# Recognizing a mycobacterial WXG100 protein with an antibody Fv

The target is a small protein from the Mycobacteriaceae, a member of the WXG100 family. Its site is a helical surface rich in polar and charged side chains. All structures and binding effects described here are computed estimates, which only experiment could confirm.

Target sequence: MASSNNLKVGPDDLRATSHTIRGLIDEFNGTMQHYLTTTQNLAGAGGWTGPASVANLASSEDIHRAQTNLTTRWTSLCDQIDAAAAHYEEQERVNAQRHAAVGHA

Starting Fv: VH: QVQLQESGPGLVKPSQTLSLTCTVSGYSITIGVYLNWIRQHPGKGLEWIGYIQSNGLTSYNPSLKSRVTISRDTSKNQFSLKLSSVTAADTAVYYCARKESLHHYWGQGTLVTVSS VL: DVVMTQSPLSLPVTLGQPASISCRSSQSLIFLGSNFQLEWFQQRPGQSPRLLIYGASYRASGVPDRFSGSGSGTDFTLKISRVEAEDVGVYYCYQRFDVPFTFGQGTKLEIK

The predicted pose of the binder on its target:
Amino acid sequence: MASSNNLKVGPDDLRATSHTIRGLIDEFNGTMQHYLTTTQNLAGAGGWTGPASVANLASSEDIHRAQTNLTTRWTSLCDQIDAAAAHYEEQERVNAQRHAAVGHA
Amino acid sequence: QVQLQESGPGLVKPSQTLSLTCTVSGYSITIGVYLNWIRQHPGKGLEWIGYIQSNGLTSYNPSLKSRVTISRDTSKNQFSLKLSSVTAADTAVYYCARKESLHHYWGQGTLVTVSS
Amino acid sequence: DVVMTQSPLSLPVTLGQPASISCRSSQSLIFLGSNFQLEWFQQRPGQSPRLLIYGASYRASGVPDRFSGSGSGTDFTLKISRVEAEDVGVYYCYQRFDVPFTFGQGTKLEIK
Repeated sequence: MASSNNLKVGPDDLRATSHTIRGLIDEFNGTMQHYLTTTQNLAGAGGWTGPASVANLASSEDIHRAQTNLTTRWTSLCDQIDAAAAHYEEQERVNAQRHAAVGHA
Repeated sequence: QVQLQESGPGLVKPSQTLSLTCTVSGYSITIGVYLNWIRQHPGKGLEWIGYIQSNGLTSYNPSLKSRVTISRDTSKNQFSLKLSSVTAADTAVYYCARKESLHHYWGQGTLVTVSS
Repeated sequence: DVVMTQSPLSLPVTLGQPASISCRSSQSLIFLGSNFQLEWFQQRPGQSPRLLIYGASYRASGVPDRFSGSGSGTDFTLKISRVEAEDVGVYYCYQRFDVPFTFGQGTKLEIK
């Protein structure tokens, strides 16, 4: 008997979850880039040139590092989810082959 | 089947800019990947230089940040490293690498020597 | 910076015997309870590094099952159950938890 009923919460759901998380990562990156661009434009316009401008640029570097760290960690999770989905599909395919061979005999 | 190949001058004079290009085949650099530069000093370990994401965002090792630029050319499926103001300490084998949990592809590496 | 410390730095092993390499990080590499941002690479002589283990314990595609990874938090181990001649090379642990991403010093495995 094929394992198709086991797949309704299996690999496709895992991939959909991974896709959703990757989309959230993209949204996060866009938001952070907008903040960094806005901060640079204010500093570049010459109206924000004192110690507060320097402190904000240092804070922007910390935000960029945090962005890198979070993006890398979440992408690693997404990669593991995708790998699990692929493994699950291969196991179901192998099981279906074994059951078809037994049924044929 | 995914291949990465570094190219650029093997000899660079001190104070000049080291410039390398990585040509990627078998995968598009615009799809969900991290494109890294990593170097290995003679007889020593590996050092992460930085990466560029498929959307163009970059991150650099803070120890090199003031001298490093990583960029990409999506029309040629290439990404590049520029390291300014080089010294003998920058002599190393330079690798480009694509990071993925199932696939982790490295170029063959290219030795760059900084010498008069 | 996260400092990655490997032990031993030189590991002579008799062919067919097990080998064990330790890696300690200066801070925890746990993300979301069970995800570890720790990888192991193998660099055979004259070759580029290749990924052996990701997430501290998962074998990369095409890596023989004689390689295994374990550990949690700050202490990680790479084991080779039976060393073969092709296993000669330098082994690196690598963290991708905090920028800058950093490698251990490397462990040179040799057949004695």

Heavy- and light-chain residues carry the prefixes H: and L:, and target residues carry none. Numbering runs sequentially along each chain rather than following an antibody scheme. Each round is compared with the baseline, the best design up to that point.

## The loops around T68 and R73

Round 1 combines H:Y51→T, L:L32→V and L:V99→N. In CDR-H2, H:Y51 rests on T68 and hydrogen-bonds to T72. L:L32 in CDR-L1 touches W74, while L:V99 in CDR-L3 lies against R65 and T68 and bonds to N69 through its backbone. The variant comes out behind in the prediction, with no reliable pose. Lost nonpolar packing may be responsible, but no single substitution can be blamed.

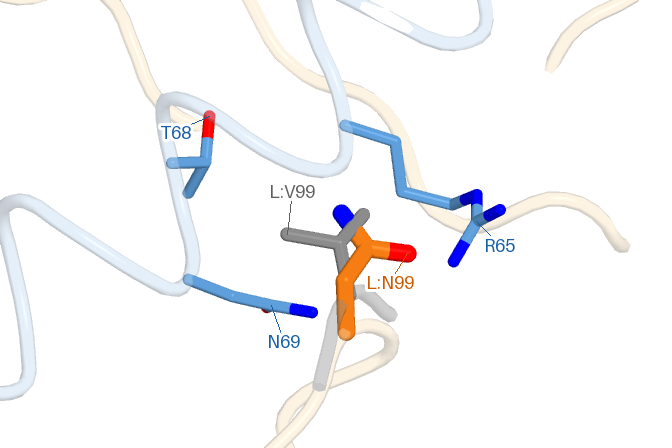
L:V99→N beside R65, T68 and N69, with the old side chain gray, the new one orange and target residues blue. In every panel, a dashed line is a polar contact in that particular model; the text follows the consensus of the predictions, so the two can differ.

Round 2 makes L:D98→L in CDR-L3, where aspartate forms a salt bridge with R73 and a hydrogen bond with N69. This is predicted to be severely damaging, and the complex cannot be modelled with confidence. Leucine can supply neither polar interaction, which probably explains the loss.

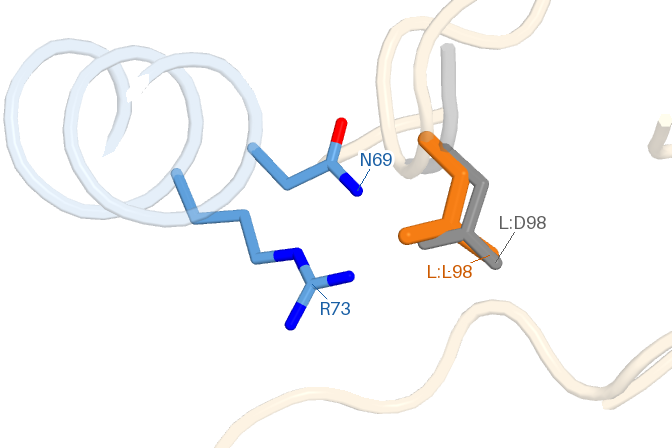
L:D98→L near N69 and R73, overlaid on the baseline pose.

Round 3 tries L:F97→Y next door. The phenylalanine lies against R73 and hydrogen-bonds to it through the backbone. Tyrosine is predicted to be tolerated, and the baseline stands. Both contacts survive, suggesting that the hydroxyl adds little, though H:Y34 loses its bond to the T71 backbone.

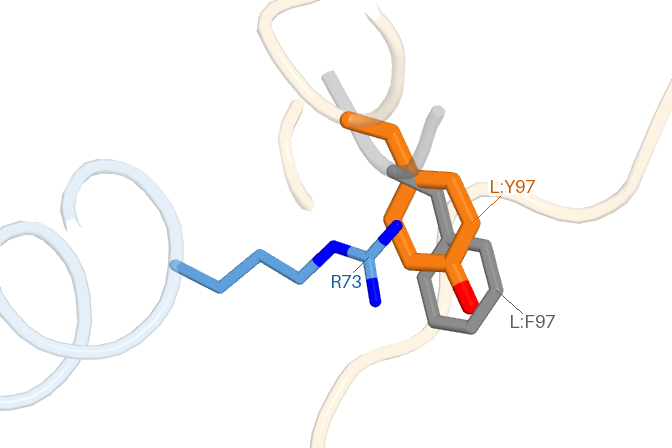
L:F97→Y beside R73.

Round 4 alters the same R73 partner with L:F97→P. The prediction puts this far behind and yields no dependable pose. Proline removes the aromatic ring and constrains the backbone, either of which could disturb the hold on R73 that tyrosine preserves.

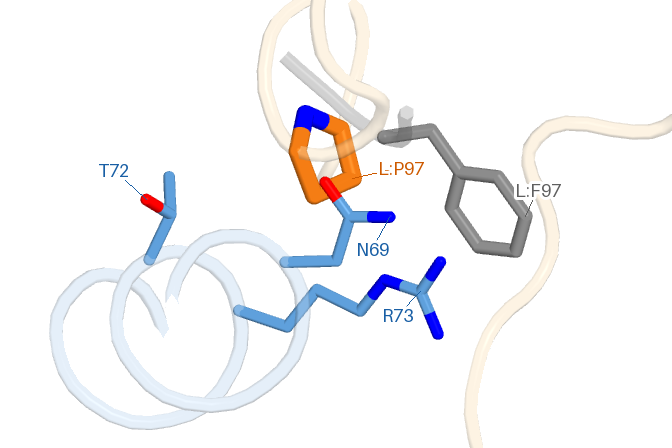
L:F97→P near N69, T72 and R73, overlaid on the baseline pose.

Round 5 introduces L:F31→Y in CDR-L1, whose ring contacts R73 and W74. The substitution is predicted to be damaging, and the binder's placement becomes uncertain. The hydroxyl may be hard to accommodate in this particular setting, but no contacts are available to show it.

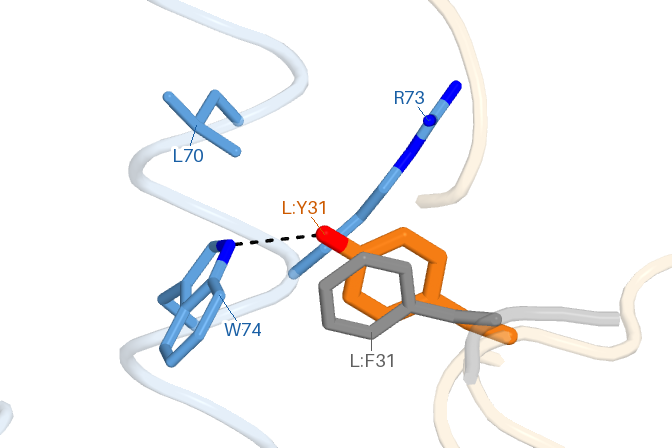
L:F31→Y near L70, R73 and W74.

Round 6 tests L:D98→K, again replacing the partner of N69 and R73. It falls far behind in the prediction, without a trustworthy pose. Lysine would bring a positive charge toward R73. Together with the leucine result, this suggests that the starting interface relies on the carboxylate.

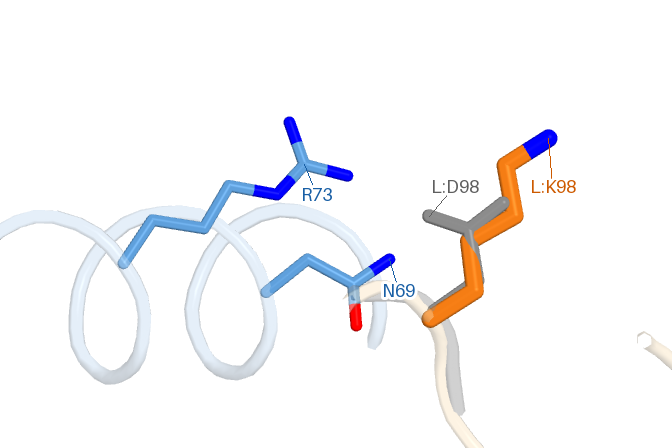
L:D98→K near N69 and R73, overlaid on the baseline pose.

## CDR-L1 and the flanking contacts

Round 7 makes L:Q37→Y in CDR-L1, where glutamine leans on R73 and hydrogen-bonds to S76. Predicted binding is about level, so the baseline is retained. Tyrosine contacts both residues and bonds to the R73 backbone. Gains elsewhere, at L77, Q80 and D82, seem to be offset by heavy-chain losses at T68 and T71.

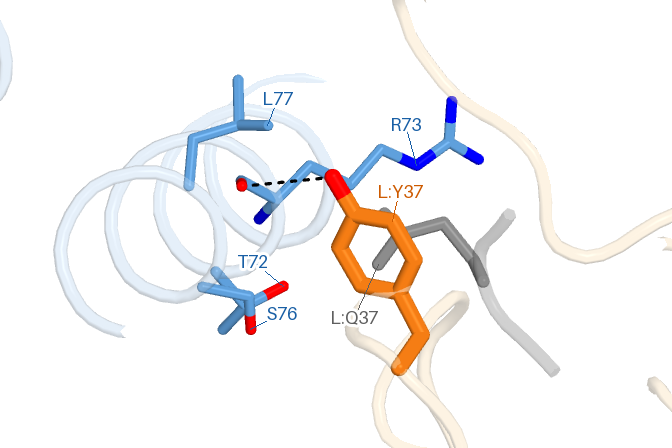
L:Q37→Y among T72, R73, S76 and L77.

Round 8 joins H:T58→R, H:S59→G and L:L32→S. In CDR-H2, the H:T58 backbone bonds to H64, and H:S59 touches and hydrogen-bonds to T68; L:L32 meets W74. The set comes out behind in the prediction, with its pose unresolved. Glycine and serine give up side-chain surface, a plausible cost, although the individual effects cannot be separated.

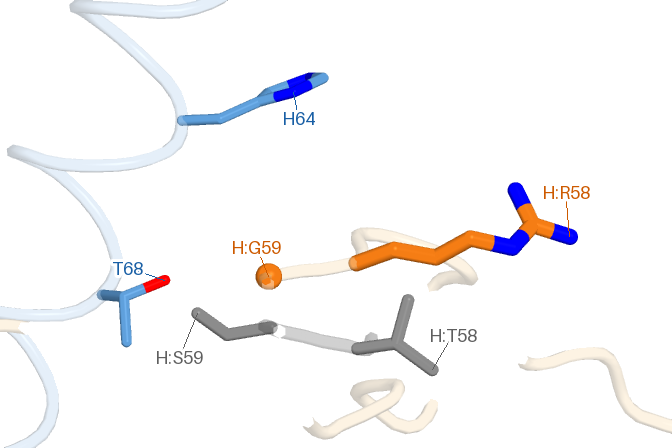
H:S59→G and H:T58→R near H64 and T68.

Round 9 brings together L:Q37→Y, L:Y58→L and L:F101→Y. L:Q37 engages R73 and S76, L:Y58 in CDR-L2 grazes Q80, and L:F101 in CDR-L3 covers T68 and T72. The combination is predicted to be damaging and gives no convincing pose. Since L:Q37→Y alone is tolerated, suspicion falls on the other two substitutions or on their interplay with it.

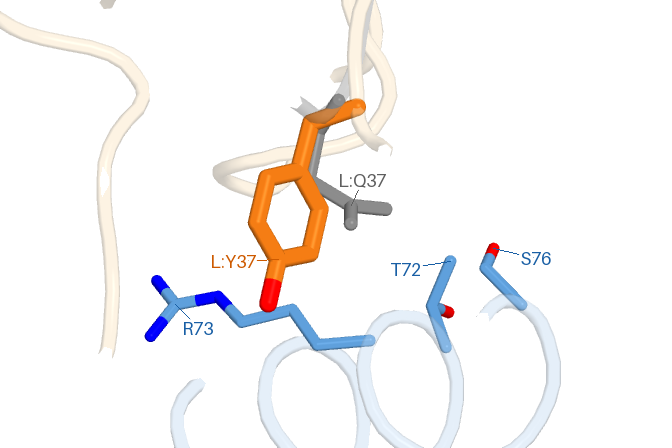
L:Q37→Y near T72, R73 and S76, overlaid on the baseline pose.

Round 10 replaces the same glutamine, still against R73 and bonded to S76, through L:Q37→M. This is predicted to be advantageous and becomes the baseline. Methionine fits against T72, R73 and S76. Its broader packing may outweigh the loss of the S76 hydrogen bond and of the bond from H:Y34 to the T71 backbone.

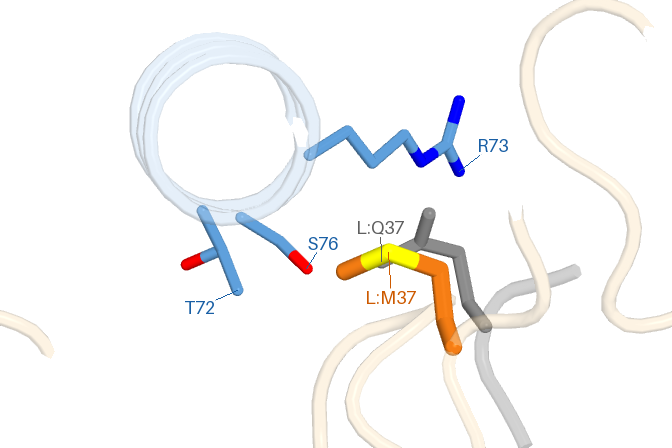
L:Q37→M beside T72, R73 and S76.

Round 11 tries L:V99→D. In this baseline, valine rests on R65 and T68, and its backbone bonds to R65 and N69. The variant comes out behind in the prediction. Aspartate keeps those backbone bonds and gains a salt bridge with R65, and new contacts appear elsewhere, but H:Y34 and H:S59 lose hydrogen bonds to T75 and T68. A new ion pair apparently need not repay the cost of desolvating a charge and rearranging its surroundings.

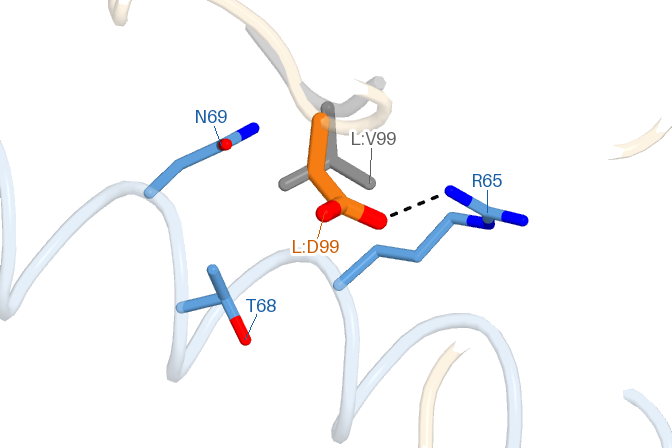
L:V99→D beside R65, T68 and N69.

Round 12 combines H:N55→A, L:L32→M and L:M37→D. H:N55 in CDR-H2 has no steady partner, L:L32 touches W74, and L:M37 lies against T72, R73 and S76. The design comes out far ahead in the prediction, and all three substitutions enter the baseline.

The pose shifts. L:D37 forms a salt bridge with R73 and a hydrogen bond with S76, H:A55 settles against D26 and N29, and L:M32 only brushes Q80. H:I31 now reaches R22, and H:Q53 and the H:G32 backbone bond to D26, while H:Y51 and H:S59 lose contacts with T68. Fuller engagement of the R22–N29 stretch probably contributes, but the credit belongs to the set.

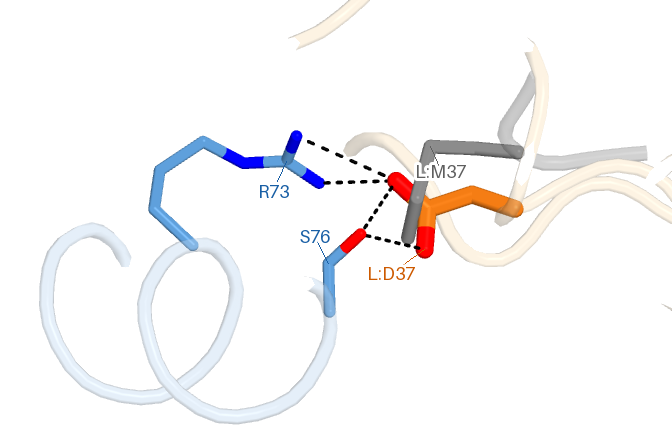
L:M37→D beside R73 and S76, with the previous binder overlaid on the new pose.

## The charges facing D79

Round 13 makes L:R96→P in CDR-L3, where arginine now forms a salt bridge with D79. The predicted damage is large. Proline only skims T72, and the pose moves, regaining contacts at T68 and Q33 but losing heavy-chain contacts at R22, D26 and T71. Both the missing charge and the constrained backbone could be responsible.

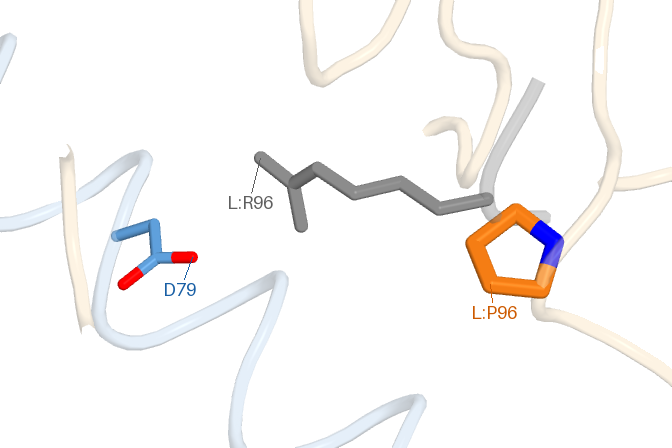
L:R96→P near D79.

Round 14 tests H:K99→L in CDR-H3. This lysine also pairs with D79, although it sits close to the like charge of R22. The substitution is predicted to be damaging. Leucine finds no lasting contact, H:I31 leaves R22, and H:S101 loses its bonds to R22 and D82. The salt bridge seems to be worth more than relief from the repulsion.

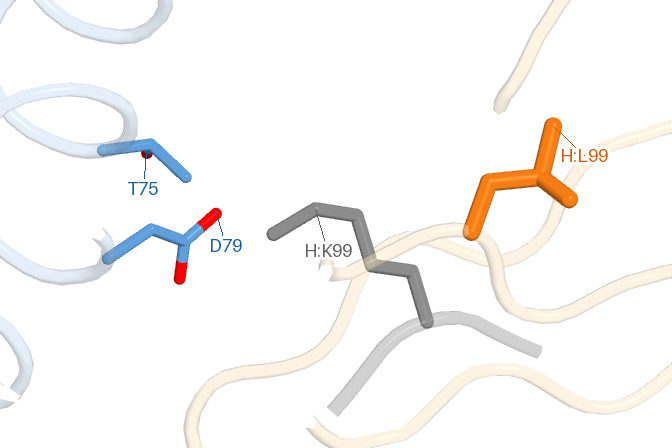
H:K99→L near T75 and D79.

## The R73–S76 patch and the heavy-chain loops

Round 15 combines H:A55→N, H:H104→D and L:D37→Y. H:A55 contacts D26 and N29, H:H104 in CDR-H3 has no steady partner, and L:D37 bonds to R73 and S76. The prediction places the variant far behind. Asparagine makes only glancing contact, H:D104 remains unengaged, and tyrosine lies on R73 and S76, bonding to the R73 backbone without a salt bridge. The pose shifts and sheds contacts at R22 and D26. This suggests that H:A55, L:D37 or both support the baseline pose, though H:H104→D may also matter.

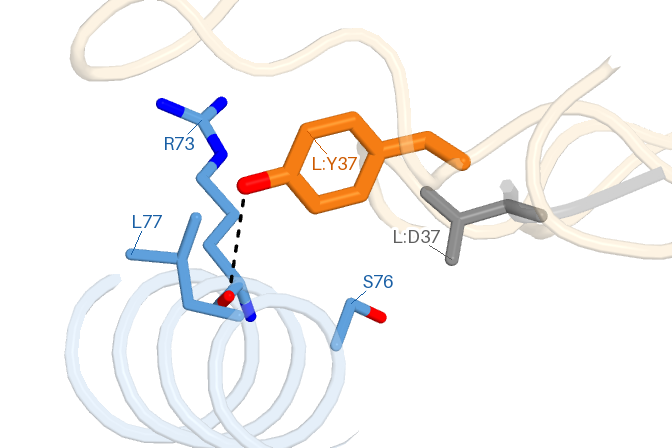
L:D37→Y beside R73, S76 and L77.

Round 16 lengthens the acidic partner of R73 and S76 with L:D37→E. It comes out behind in the prediction. Glutamate keeps the S76 hydrogen bond and touches R73, but the salt bridge disappears, as does heavy-chain packing on T71. The extra methylene probably misplaces the carboxylate, so reach matters as well as charge.

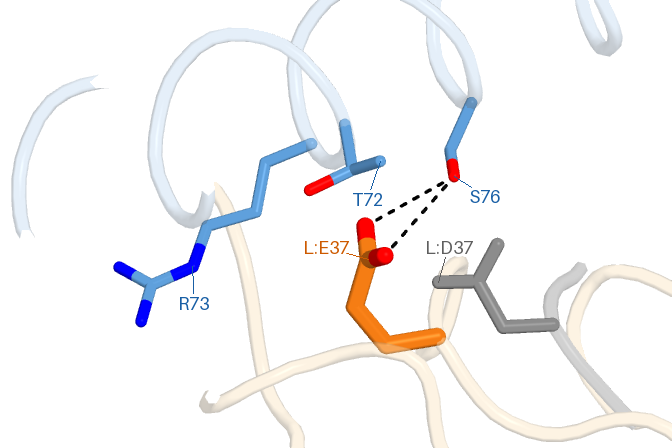
L:D37→E beside T72, R73 and S76.

Round 17 revisits L:F31→Y, with the phenylalanine now resting on R73 and S76. Here it is predicted to be tolerated, leaving the baseline unchanged. Tyrosine keeps the R73 contact but not the one with S76. The contrast with round 5 may reflect the shifted pose, in which the ring no longer lies against W74.

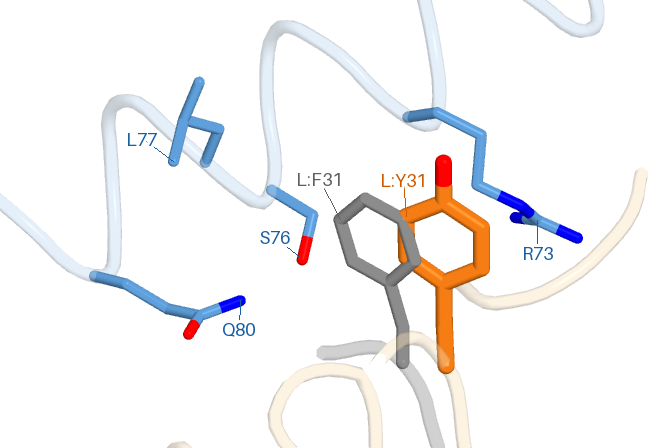
L:F31→Y near R73, S76, L77 and Q80.

Round 18 joins H:G56→L, H:S101→F and L:F31→L. H:G56 in CDR-H2 grazes Q33, H:S101 in CDR-H3 hydrogen-bonds to R22 and D82, and L:F31 contacts R73 and S76. The set is predicted to be strongly damaging. H:L56 still only grazes Q33, H:F101 lies on R22 without either hydrogen bond, and L:L31 retains only R73. The lost polar bonds are a likely cause, though not an isolated one.

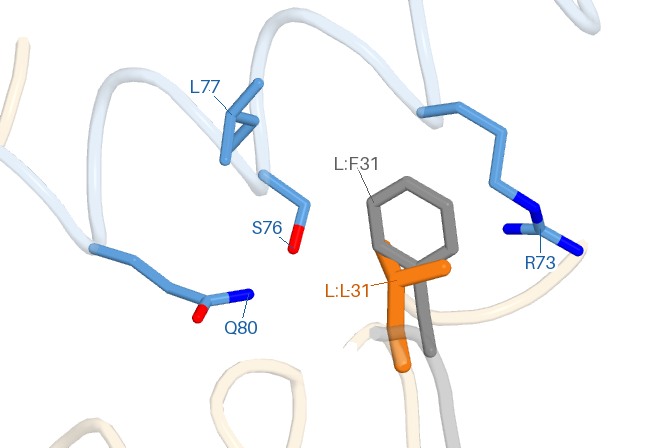
L:F31→L near R73, S76, L77 and Q80.

## The complete interface

The best design is that of round 12, which differs from the start by H:N55→A, L:L32→M and L:Q37→D. It comes out far ahead of the starting Fv in the prediction, and its interface is modelled with confidence.

Final Fv: VH: QVQLQESGPGLVKPSQTLSLTCTVSGYSITIGVYLNWIRQHPGKGLEWIGYIQSAGLTSYNPSLKSRVTISRDTSKNQFSLKLSSVTAADTAVYYCARKESLHHYWGQGTLVTVSS VL: DVVMTQSPLSLPVTLGQPASISCRSSQSLIFMGSNFDLEWFQQRPGQSPRLLIYGASYRASGVPDRFSGSGSGTDFTLKISRVEAEDVGVYYCYQRFDVPFTFGQGTKLEIK

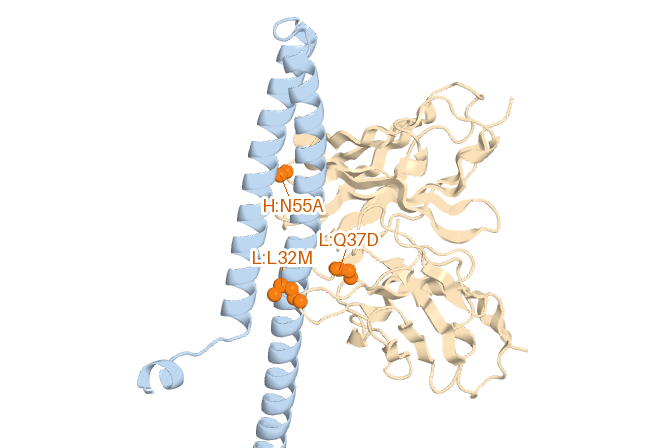
The final complex, with the target pale blue, the binder pale orange and side chains that differ from the start as orange spheres.

The predictions favor a binder that answers both R73 and D79 with opposite charges. R73 is best met by a short acid at L:37, which also bonds to S76, with aromatic rings at L:31 and L:97 alongside. D79 calls for the basic side chains of L:R96 and H:K99. L:D98 appears essential in the starting pose, although it is not among the final design's main contacts.

Toward R22, D26 and N29, the favored design offers a small H:A55 and the hydrogen-bonding groups of H:Q53, H:S54 and H:S101, the last also reaching D82. H:Y34, H:L57, H:L102, L:F36 and L:V99 supply packing along the stretch from H64 to A83, though most of these are not tested individually.

The predictions argue against proline at L:96 or L:97, a longer acid at L:37, an acid at L:99, and nonpolar replacements for salt-bridging residues. On this surface, they reward charges placed at the right distance, with close packing around them.